Engineer: The target is the KEOPS complex Cgi121-like subunit, and the site mixes exposed hydrophobic side chains with amides and carboxylates. How does a binder cover the greasy parts while repaying the polar groups for the water they lose?

The target sequence is: MKTVATTTSIDDIDRFLTAIESISEATGATIQCFDADYVAGERHLRRAVDLAERARQQGTAIADDPAVEILLYAAGRRQINHALEMGVDVGETSVAGVVTGGDEAAAEKQLRESLGATTLDDTDSVELGEEETLRSFFDIADAELSVVDGDLERIILERVALLDVEK

The starting design, a 70-residue minibinder, is: RAARAFYEFFLRRFPDLLRKIARLAREFFGDDFPDPEKVTEEELVEFLEEVDDPEFNAALLEALNEAAAQ

A model of the two together, with the target as the first chain:
Amino acid sequence: MKTVATTTSIDDIDRFLTAIESISEATGATIQCFDADYVAGERHLRRAVDLAERARQQGTAIADDPAVEILLYAAGRRQINHALEMGVDVGETSVAGVVTGGDEAAAEKQLRESLGATTLDDTDSVELGEEETLRSFFDIADAELSVVDGDLERIILERVALLDVEK
Amino acid sequence: RAARAFYEFFLRRFPDLLRKIARLAREFFGDDFPDPEKVTEEELVEFLEEVDDPEFNAALLEALNEAAAQ
């Protein structure tokens, strides 16, 4: 698995999604992109990828499309319209992307190029996760956060894993 | 926003998908959903953004997967 995080300007979401699809077809990689404000960290994306792959192998996947399954696990949501709140939208935004399977090195490079068309180079530091956004989206109460001494990512990793046990 | 962009992307790429999903919504929600042969893309996307039904969600994901596989 490879991850990409950068600030970009998305003028045409249809063109962006078409570019992602083309990279995936050319490289054989599964690619999913998120609003970086909704991503707690690399472990969050790693957990989502691992659980989505396990669900597919066990025949318990919610969605047949691997990229959609990663989105559902990353959001901890079984309904796609709820999970899509953390998806990429038009405008200036910070994007976190994940690449898994196929030629990951080629897919990562091409994804960075697509994201960098209107932004600075790939060495820029992008902060993952916005606390108010994460707490609102994952429904994290003060009491929960207190139990983990403010470690939001730890709670979100549990939320992601709970999707797997819901019946 | 992101949900709107996602639905618009799929509906525009797969011409028959709009009517297929509209008919599916009518099957699930009856008279609460407008005439599936006359509903516009904008109306369908607005509905999809607001729907909160696990069984419909599963059927919707199947329809999207079938369209993408063609």

Analyst: Every structure and effect described here rests on computation, not measurement. Each mutant carries edits to the binder and is compared with the best design so far, the template.

Engineer: Take Glu49→Asp/Asp53→Glu. Glu49 in helix 3 and Asp53 in the following loop make backbone hydrogen bonds to target Asn81 and Gln79, respectively. Is the pair tolerated without loss of predicted affinity?

Analyst: No, predicted affinity falls sharply, and no reliable pose emerges. Both charges are preserved, so side-chain length may matter to the local backbone shape, but neither edit can be singled out.

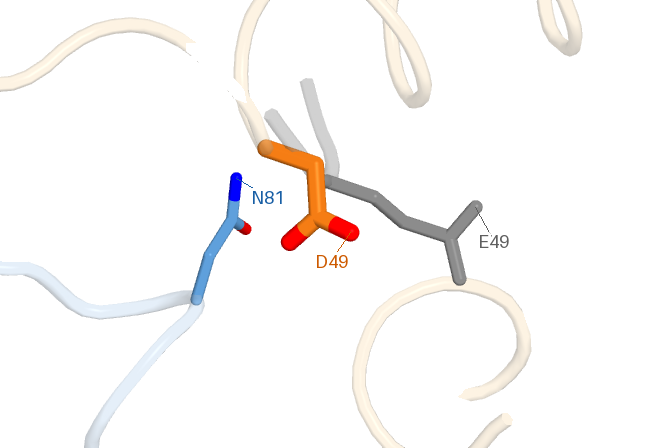
Glu49→Asp beside target Asn81, with the old side chain gray, the new one orange and the target blue. Each close-up shows one of several predicted models, with close polar atoms joined by dashes; the text follows the consensus of the predictions, so the two can differ.

Engineer: In helix 1, binder Phe9 rests against target Asp14, Leu17 and Thr18, while binder Arg13 hydrogen-bonds to target Thr18 and forms a salt bridge with Glu21. Where does Phe9→Tyr/Arg13→Leu stand relative to the template?

Analyst: Far behind in predicted binding, with its placement uncertain. Leucine cannot keep the salt bridge, a plausible cost, although the tyrosine may contribute.

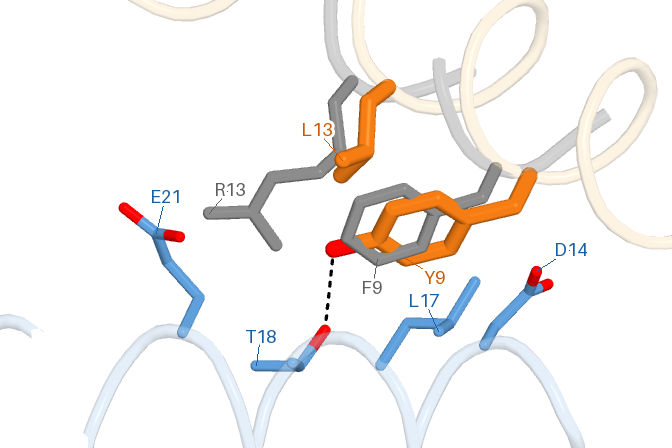
Phe9→Tyr/Arg13→Leu with target Asp14, Leu17, Thr18 and Glu21.

Engineer: Binder Glu50 in helix 3 only grazes target Asn81, as binder Pro54 in helix 4 does target Gln79. Does Glu50→Arg/Pro54→Leu weaken modelled binding?

Analyst: Yes, it does, and the complex is poorly defined. Such marginal contacts do not explain the loss.

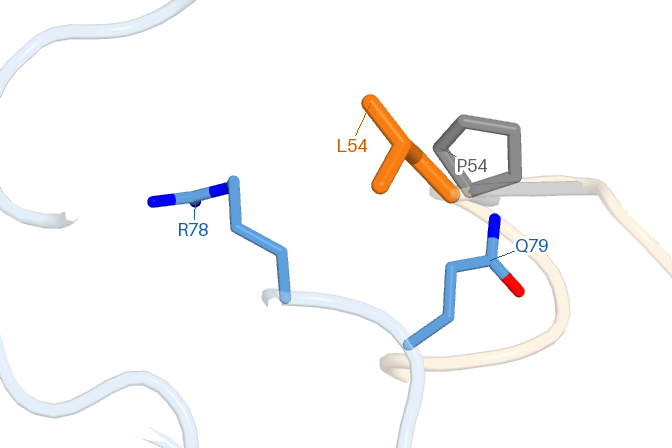
Pro54→Leu near target Arg78 and Gln79.

Engineer: Arg13→Tyr/Leu61→Trp/Asn65→Tyr replaces the arginine that engages target Thr18 and Glu21, plus two helix 4 residues lying against target Ile80 and Asp64, respectively. Is affinity expected to hold?

Analyst: No, a large loss is expected, with no dependable pose. Three bulky rings may crowd the interface, and a salt bridge is forfeited, but these effects cannot be separated.

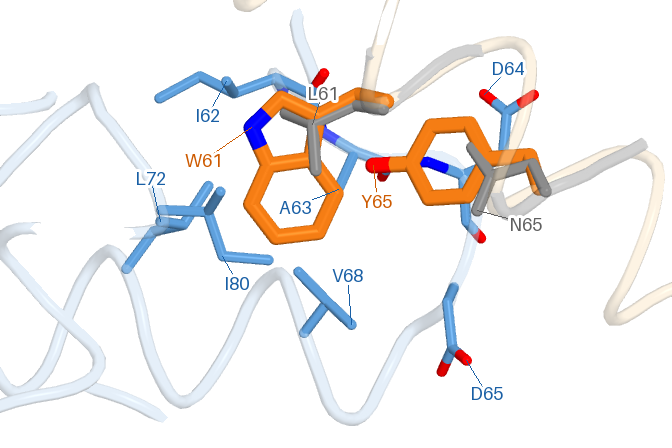
Leu61→Trp/Asn65→Tyr laid onto the template's pose, near target Asp64, Val68, Leu72 and Ile80.

Engineer: Where does Leu61→Glu alone stand, changing just the side chain that touches target Ile80?

Analyst: Far behind the template in computed binding. Its position is unresolved, but a carboxylate would probably shed water beside that hydrophobic residue with little in return.

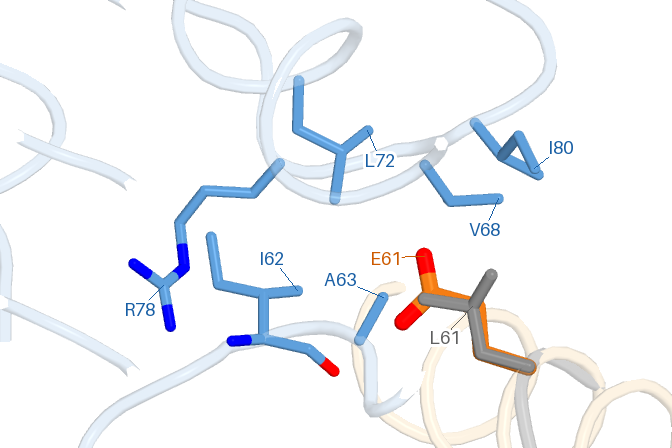
Leu61→Glu laid onto the template's pose, near target Ile62, Val68, Leu72, Arg78 and Ile80.

Engineer: Binder Leu48 in helix 3 hydrogen-bonds through its backbone to target Asn81, and binder Asn65 leans on target Asp64. Does Leu48→Phe/Asn65→Ser weaken predicted binding?

Analyst: Yes, greatly, leaving no trustworthy arrangement. The ring might displace helix 3, or serine might be too short to maintain the contact.

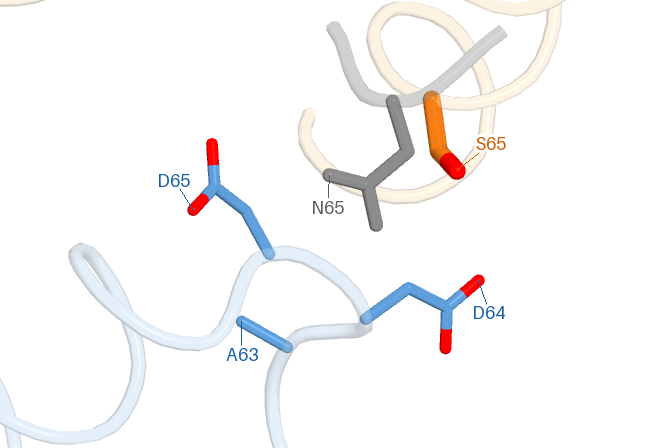
Asn65→Ser laid onto the template's pose, beside target Ala63, Asp64 and Asp65.

Engineer: At the binder's N-terminus, Arg1 brushes target Asp89, while Ala2 touches target Gly87 and makes a backbone hydrogen bond to Asp89. Binder Val51, in a loop, makes one to target Asn81. Does Arg1→Asn/Ala2→Met/Val51→Thr preserve computed affinity?

Analyst: No, it drops. Asn1 and Thr51 keep the old contacts, Met2 lies against target Leu17, Gly87 and Val88, and binder Leu61 reaches target Ala63. The backbone bond to target Asp89 disappears, however, which may outweigh the added packing.

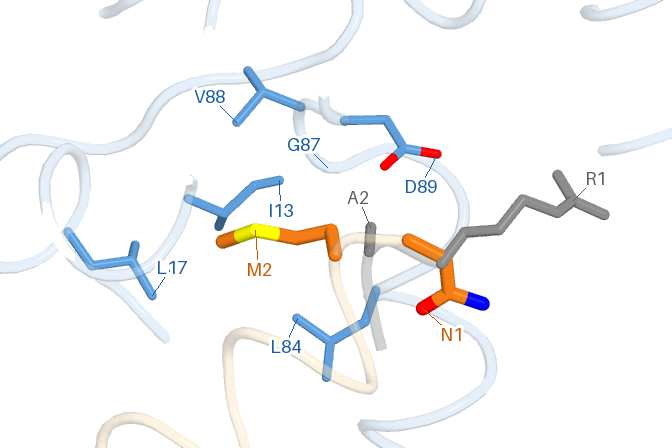
Arg1→Asn/Ala2→Met with target Leu17, Gly87, Val88 and Asp89.

Engineer: Ala2→Asn/Glu50→Gln changes that same alanine by target Gly87 and Asp89, and the glutamate skimming target Asn81. How does it compare with the template?

Analyst: It trails in predicted binding and has no settled pose. Position 2 may prefer a small residue, though neither mutant isolates it.

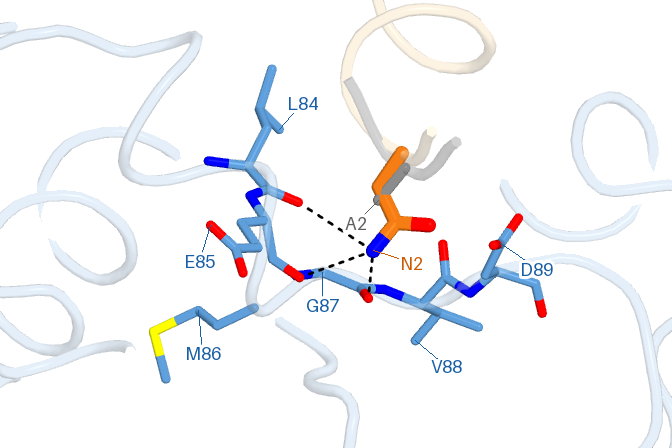
Ala2→Asn beside the target stretch from Leu84 to Asp89.

Engineer: Does Glu50→Leu by itself, at that glancing contact with target Asn81, weaken modelled binding?

Analyst: Yes, and the docking becomes uncertain. The contacts offer no explanation, although every mutant so far that replaces this glutamate falls behind.

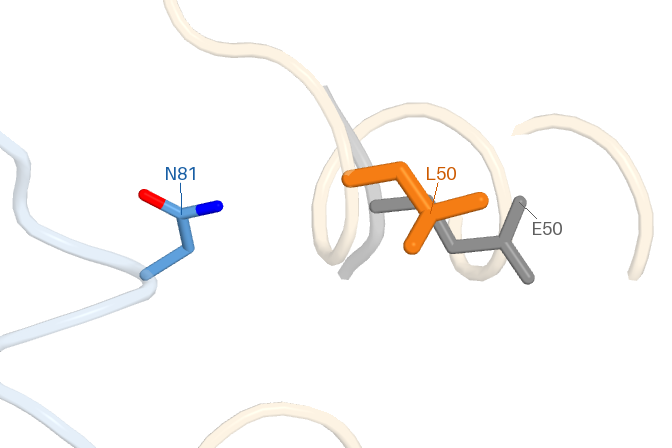
Glu50→Leu near target Asn81.

Engineer: Arg1→Lys/Glu41→Ala/Glu49→Met alters the light touch on target Asp89, a helix 3 residue with no steady target partner, and a residue whose backbone bonds to target Asn81. Is predicted affinity retained?

Analyst: No, it declines. With simultaneous edits and no reliable geometry, the cause stays open.

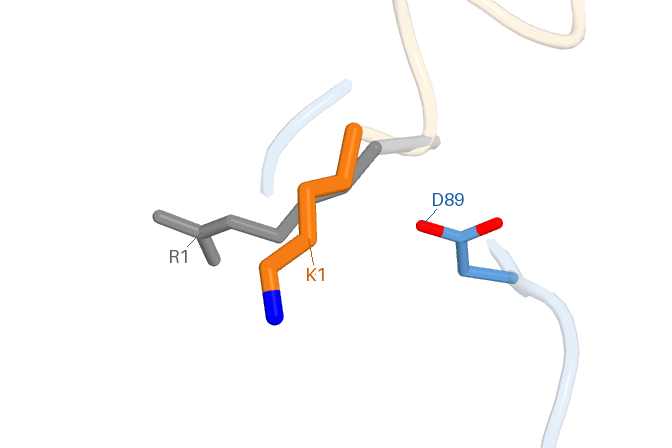
Arg1→Lys near target Asp89.

Engineer: Where does Val51→His stand, in the loop whose backbone bonds to target Asn81?

Analyst: Far behind in expected binding, without a well-defined complex. A larger, more polar ring may disturb the loop shape that presents this backbone. The starting design is still the template.

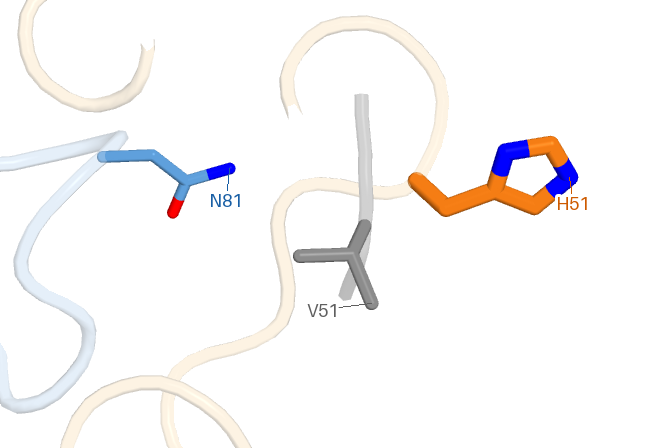
Val51→His laid onto the template's pose, beside target Asn81.

Engineer: Binder Arg1 hardly reaches target Asp89, and binder Ala68 in helix 4 has no steady target contact. Does Arg1→Lys/Ala68→Arg weaken predicted binding?

Analyst: No, it strengthens it, and this mutant becomes the template. Lys1 makes a backbone hydrogen bond to target Asp89. Arg68 lies against target Asp65 and forms salt bridges with it and Glu21. A long cation plausibly suits these carboxylates, but the two edits share the credit.

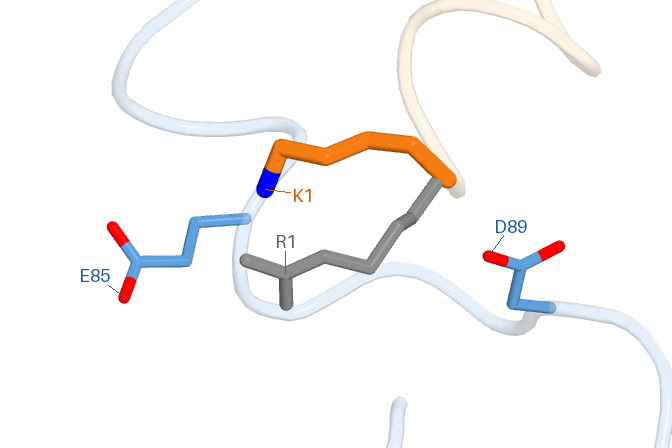
Arg1→Lys with target Glu85 and Asp89.

Engineer: Binder Ala3 in helix 1 sits against target Leu84. Is Ala3→Thr tolerated without loss of computed affinity?

Analyst: No, computed affinity is lost. Thr3 keeps that contact, touches target Asn81 and hydrogen-bonds to its backbone, while binder Lys1 meets target Glu85. Binder Ala2 trades its backbone bond to target Asp89 for one to the backbone of Leu84. That rearrangement may cost more than the additions supply.

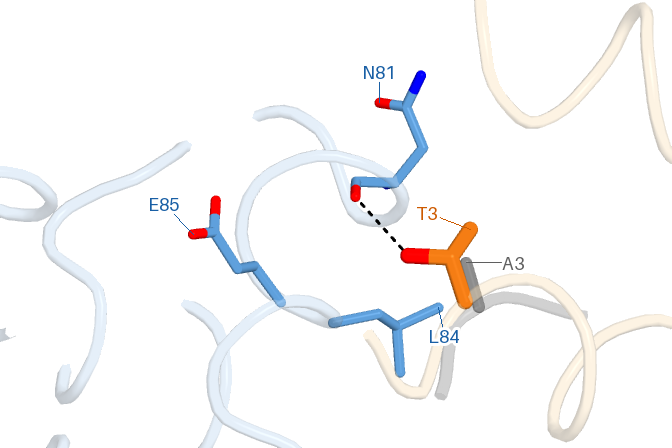
Ala3→Thr with target Asn81, Leu84 and Glu85.

Engineer: Binder Glu55 in helix 4 has no lasting contact with the target. Where does Glu55→Asp stand?

Analyst: About level in predicted binding, so the template stays. Asp55 also finds no partner, though binder Asp53 regains its backbone bond to target Gln79. Keeping the charge at a noncontacting position probably changes little.

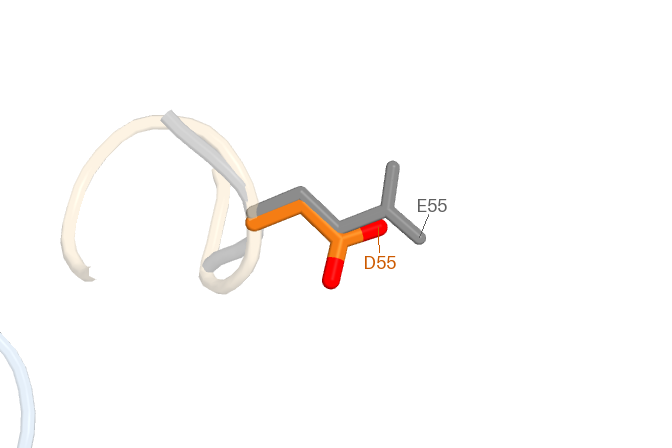
Glu55→Asp, with no target residue close enough to draw.

Engineer: Consider Ala3→Thr/Phe9→Arg/Phe14→Tyr. Ala3 touches target Leu84, Phe9 covers target Asp14, Leu17 and Thr18, and the binder's loop residue Phe14 has no steady target contact. Does the combination weaken modelled binding?

Analyst: No, it strengthens it greatly, and all three edits enter the template. Arg9 still lies against target Leu17, but forms salt bridges with Asp14 and Glu21 and hydrogen bonds to Thr18 and the Asp14 backbone. Thr3 stays on target Leu84, and Tyr14 finds no partner. Binder Lys1 gains contact with target Asp35 and bonds to the backbones of Leu84 and Glu85, while binder Ala2 and Leu61 let go of target Gly87 and Ile80, respectively.

Arginine offers a hydrocarbon stem for the leucine and a charged tip for the acids, so it is a plausible contributor. Neither it nor Tyr14 is isolated, however, and Thr3 alone is unfavorable.

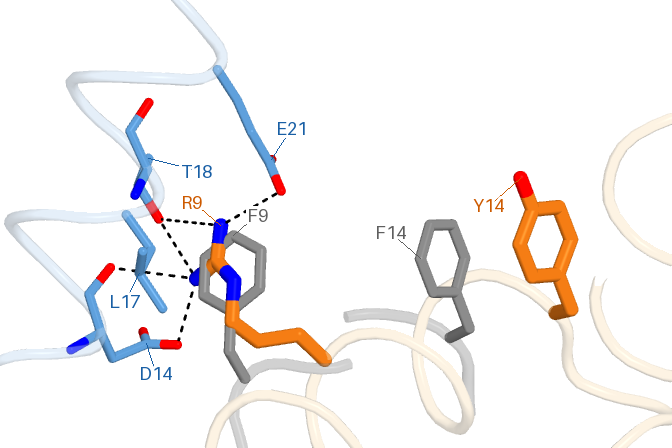
Phe9→Arg/Phe14→Tyr with target Asp14, Leu17, Thr18 and Glu21.

Engineer: Binder Phe10 in helix 1 makes no consistent target contact. Is Phe10→Gln tolerated?

Analyst: Yes, and predicted affinity even improves, making this the template. Gln10 has no steady contact either, but binder Arg12 gains a salt bridge with target Asp14, and binder Glu49 recovers its backbone bond to target Asn81. The benefit looks indirect, perhaps through a shift in how helix 1 sits.

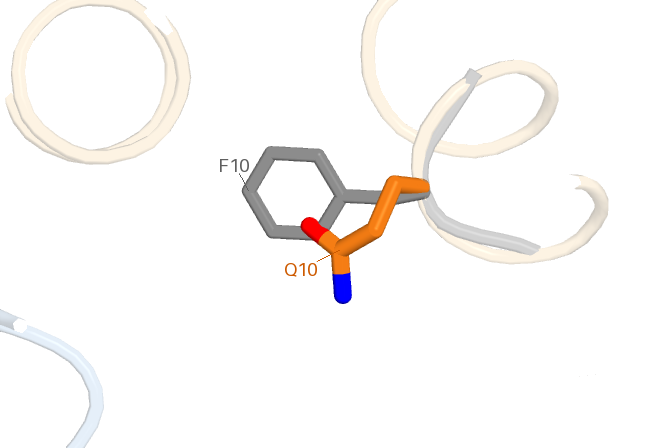
Phe10→Gln, with no target residue near enough to show.

Engineer: Binder Arg68 now rests against target Asp64 and Asp65, forming a salt bridge with the latter. Where does Arg68→Glu stand?

Analyst: Far behind the template in predicted binding. Glu68 puts a negative charge near target Asp65, so repulsion probably replaces attraction. The other end shifts too: binder Lys1 loses target Asp35, Gly87 and its bond to Leu84, while binder Lys1, Ala2 and Ala5 pick up target Glu85, Gly87 and Ile13, respectively.

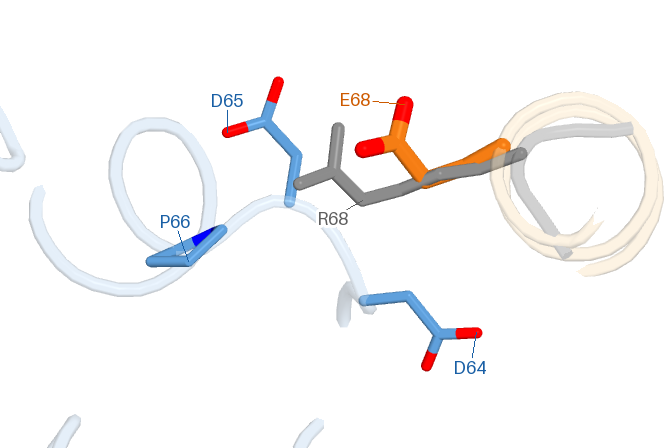
Arg68→Glu with target Asp64, Asp65 and Pro66.

Engineer: Which design is best overall?

Analyst: The one carrying Arg1→Lys/Ala3→Thr/Phe9→Arg/Phe10→Gln/Phe14→Tyr/Ala68→Arg. It is predicted to bind far better than the start, with a confidently modelled interface.

Its sequence is: KATRAFYERQLRRYPDLLRKIARLAREFFGDDFPDPEKVTEEELVEFLEEVDDPEFNAALLEALNEARAQ

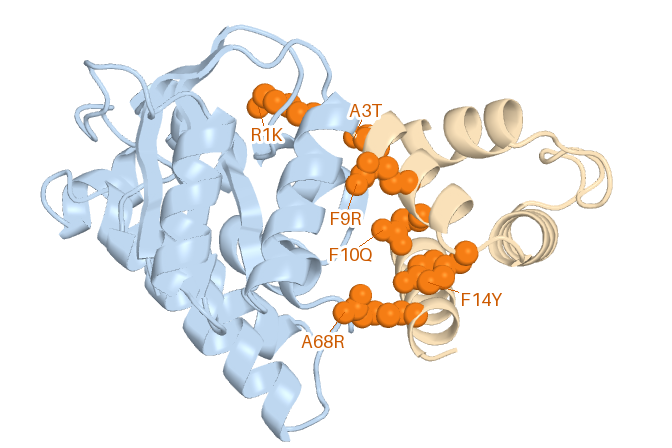
The whole final complex, with the target pale blue, the binder pale orange and side chains that differ from the start as orange spheres.

Engineer: What does this target want from a binder?

Analyst: The predictions favor positive side chains facing its acids. Binder Arg9, Arg12 and Arg13 engage the patch formed by target Asp14 and Glu21, binder Lys1 pairs with target Asp35, and binder Arg68 with target Asp65. The charge preference is clearest at position 68, where reversal alone is very costly.

They also favor hydrophobic cover amid those charges, with binder Phe6 on target Val68, Ile80 and Leu84, and small residues at binder positions 2 and 3 against target Ile13 and Leu84. Around target Gln79 and Asn81, hydrogen bonds come from the backbone of binder residues 48, 49, 51 and 53 and from binder Tyr7, Asp52 and Asn57. Binder Asn65 bonds to the target backbone at Ile62 and Asp64. Several of these positions are never varied, so their roles rest on modelled contacts alone. Away from direct contact, glutamine is favored over phenylalanine at binder position 10.

The predictions argue against acids at binder positions 61 and 68, histidine at 51 and leucine at 50. Less certainly, because the edits come in groups, they discourage replacing binder Arg13 or Asn65, enlarging Ala2, or otherwise altering the stretch from Leu48 to Pro54, where side chains may matter by holding the backbone in place.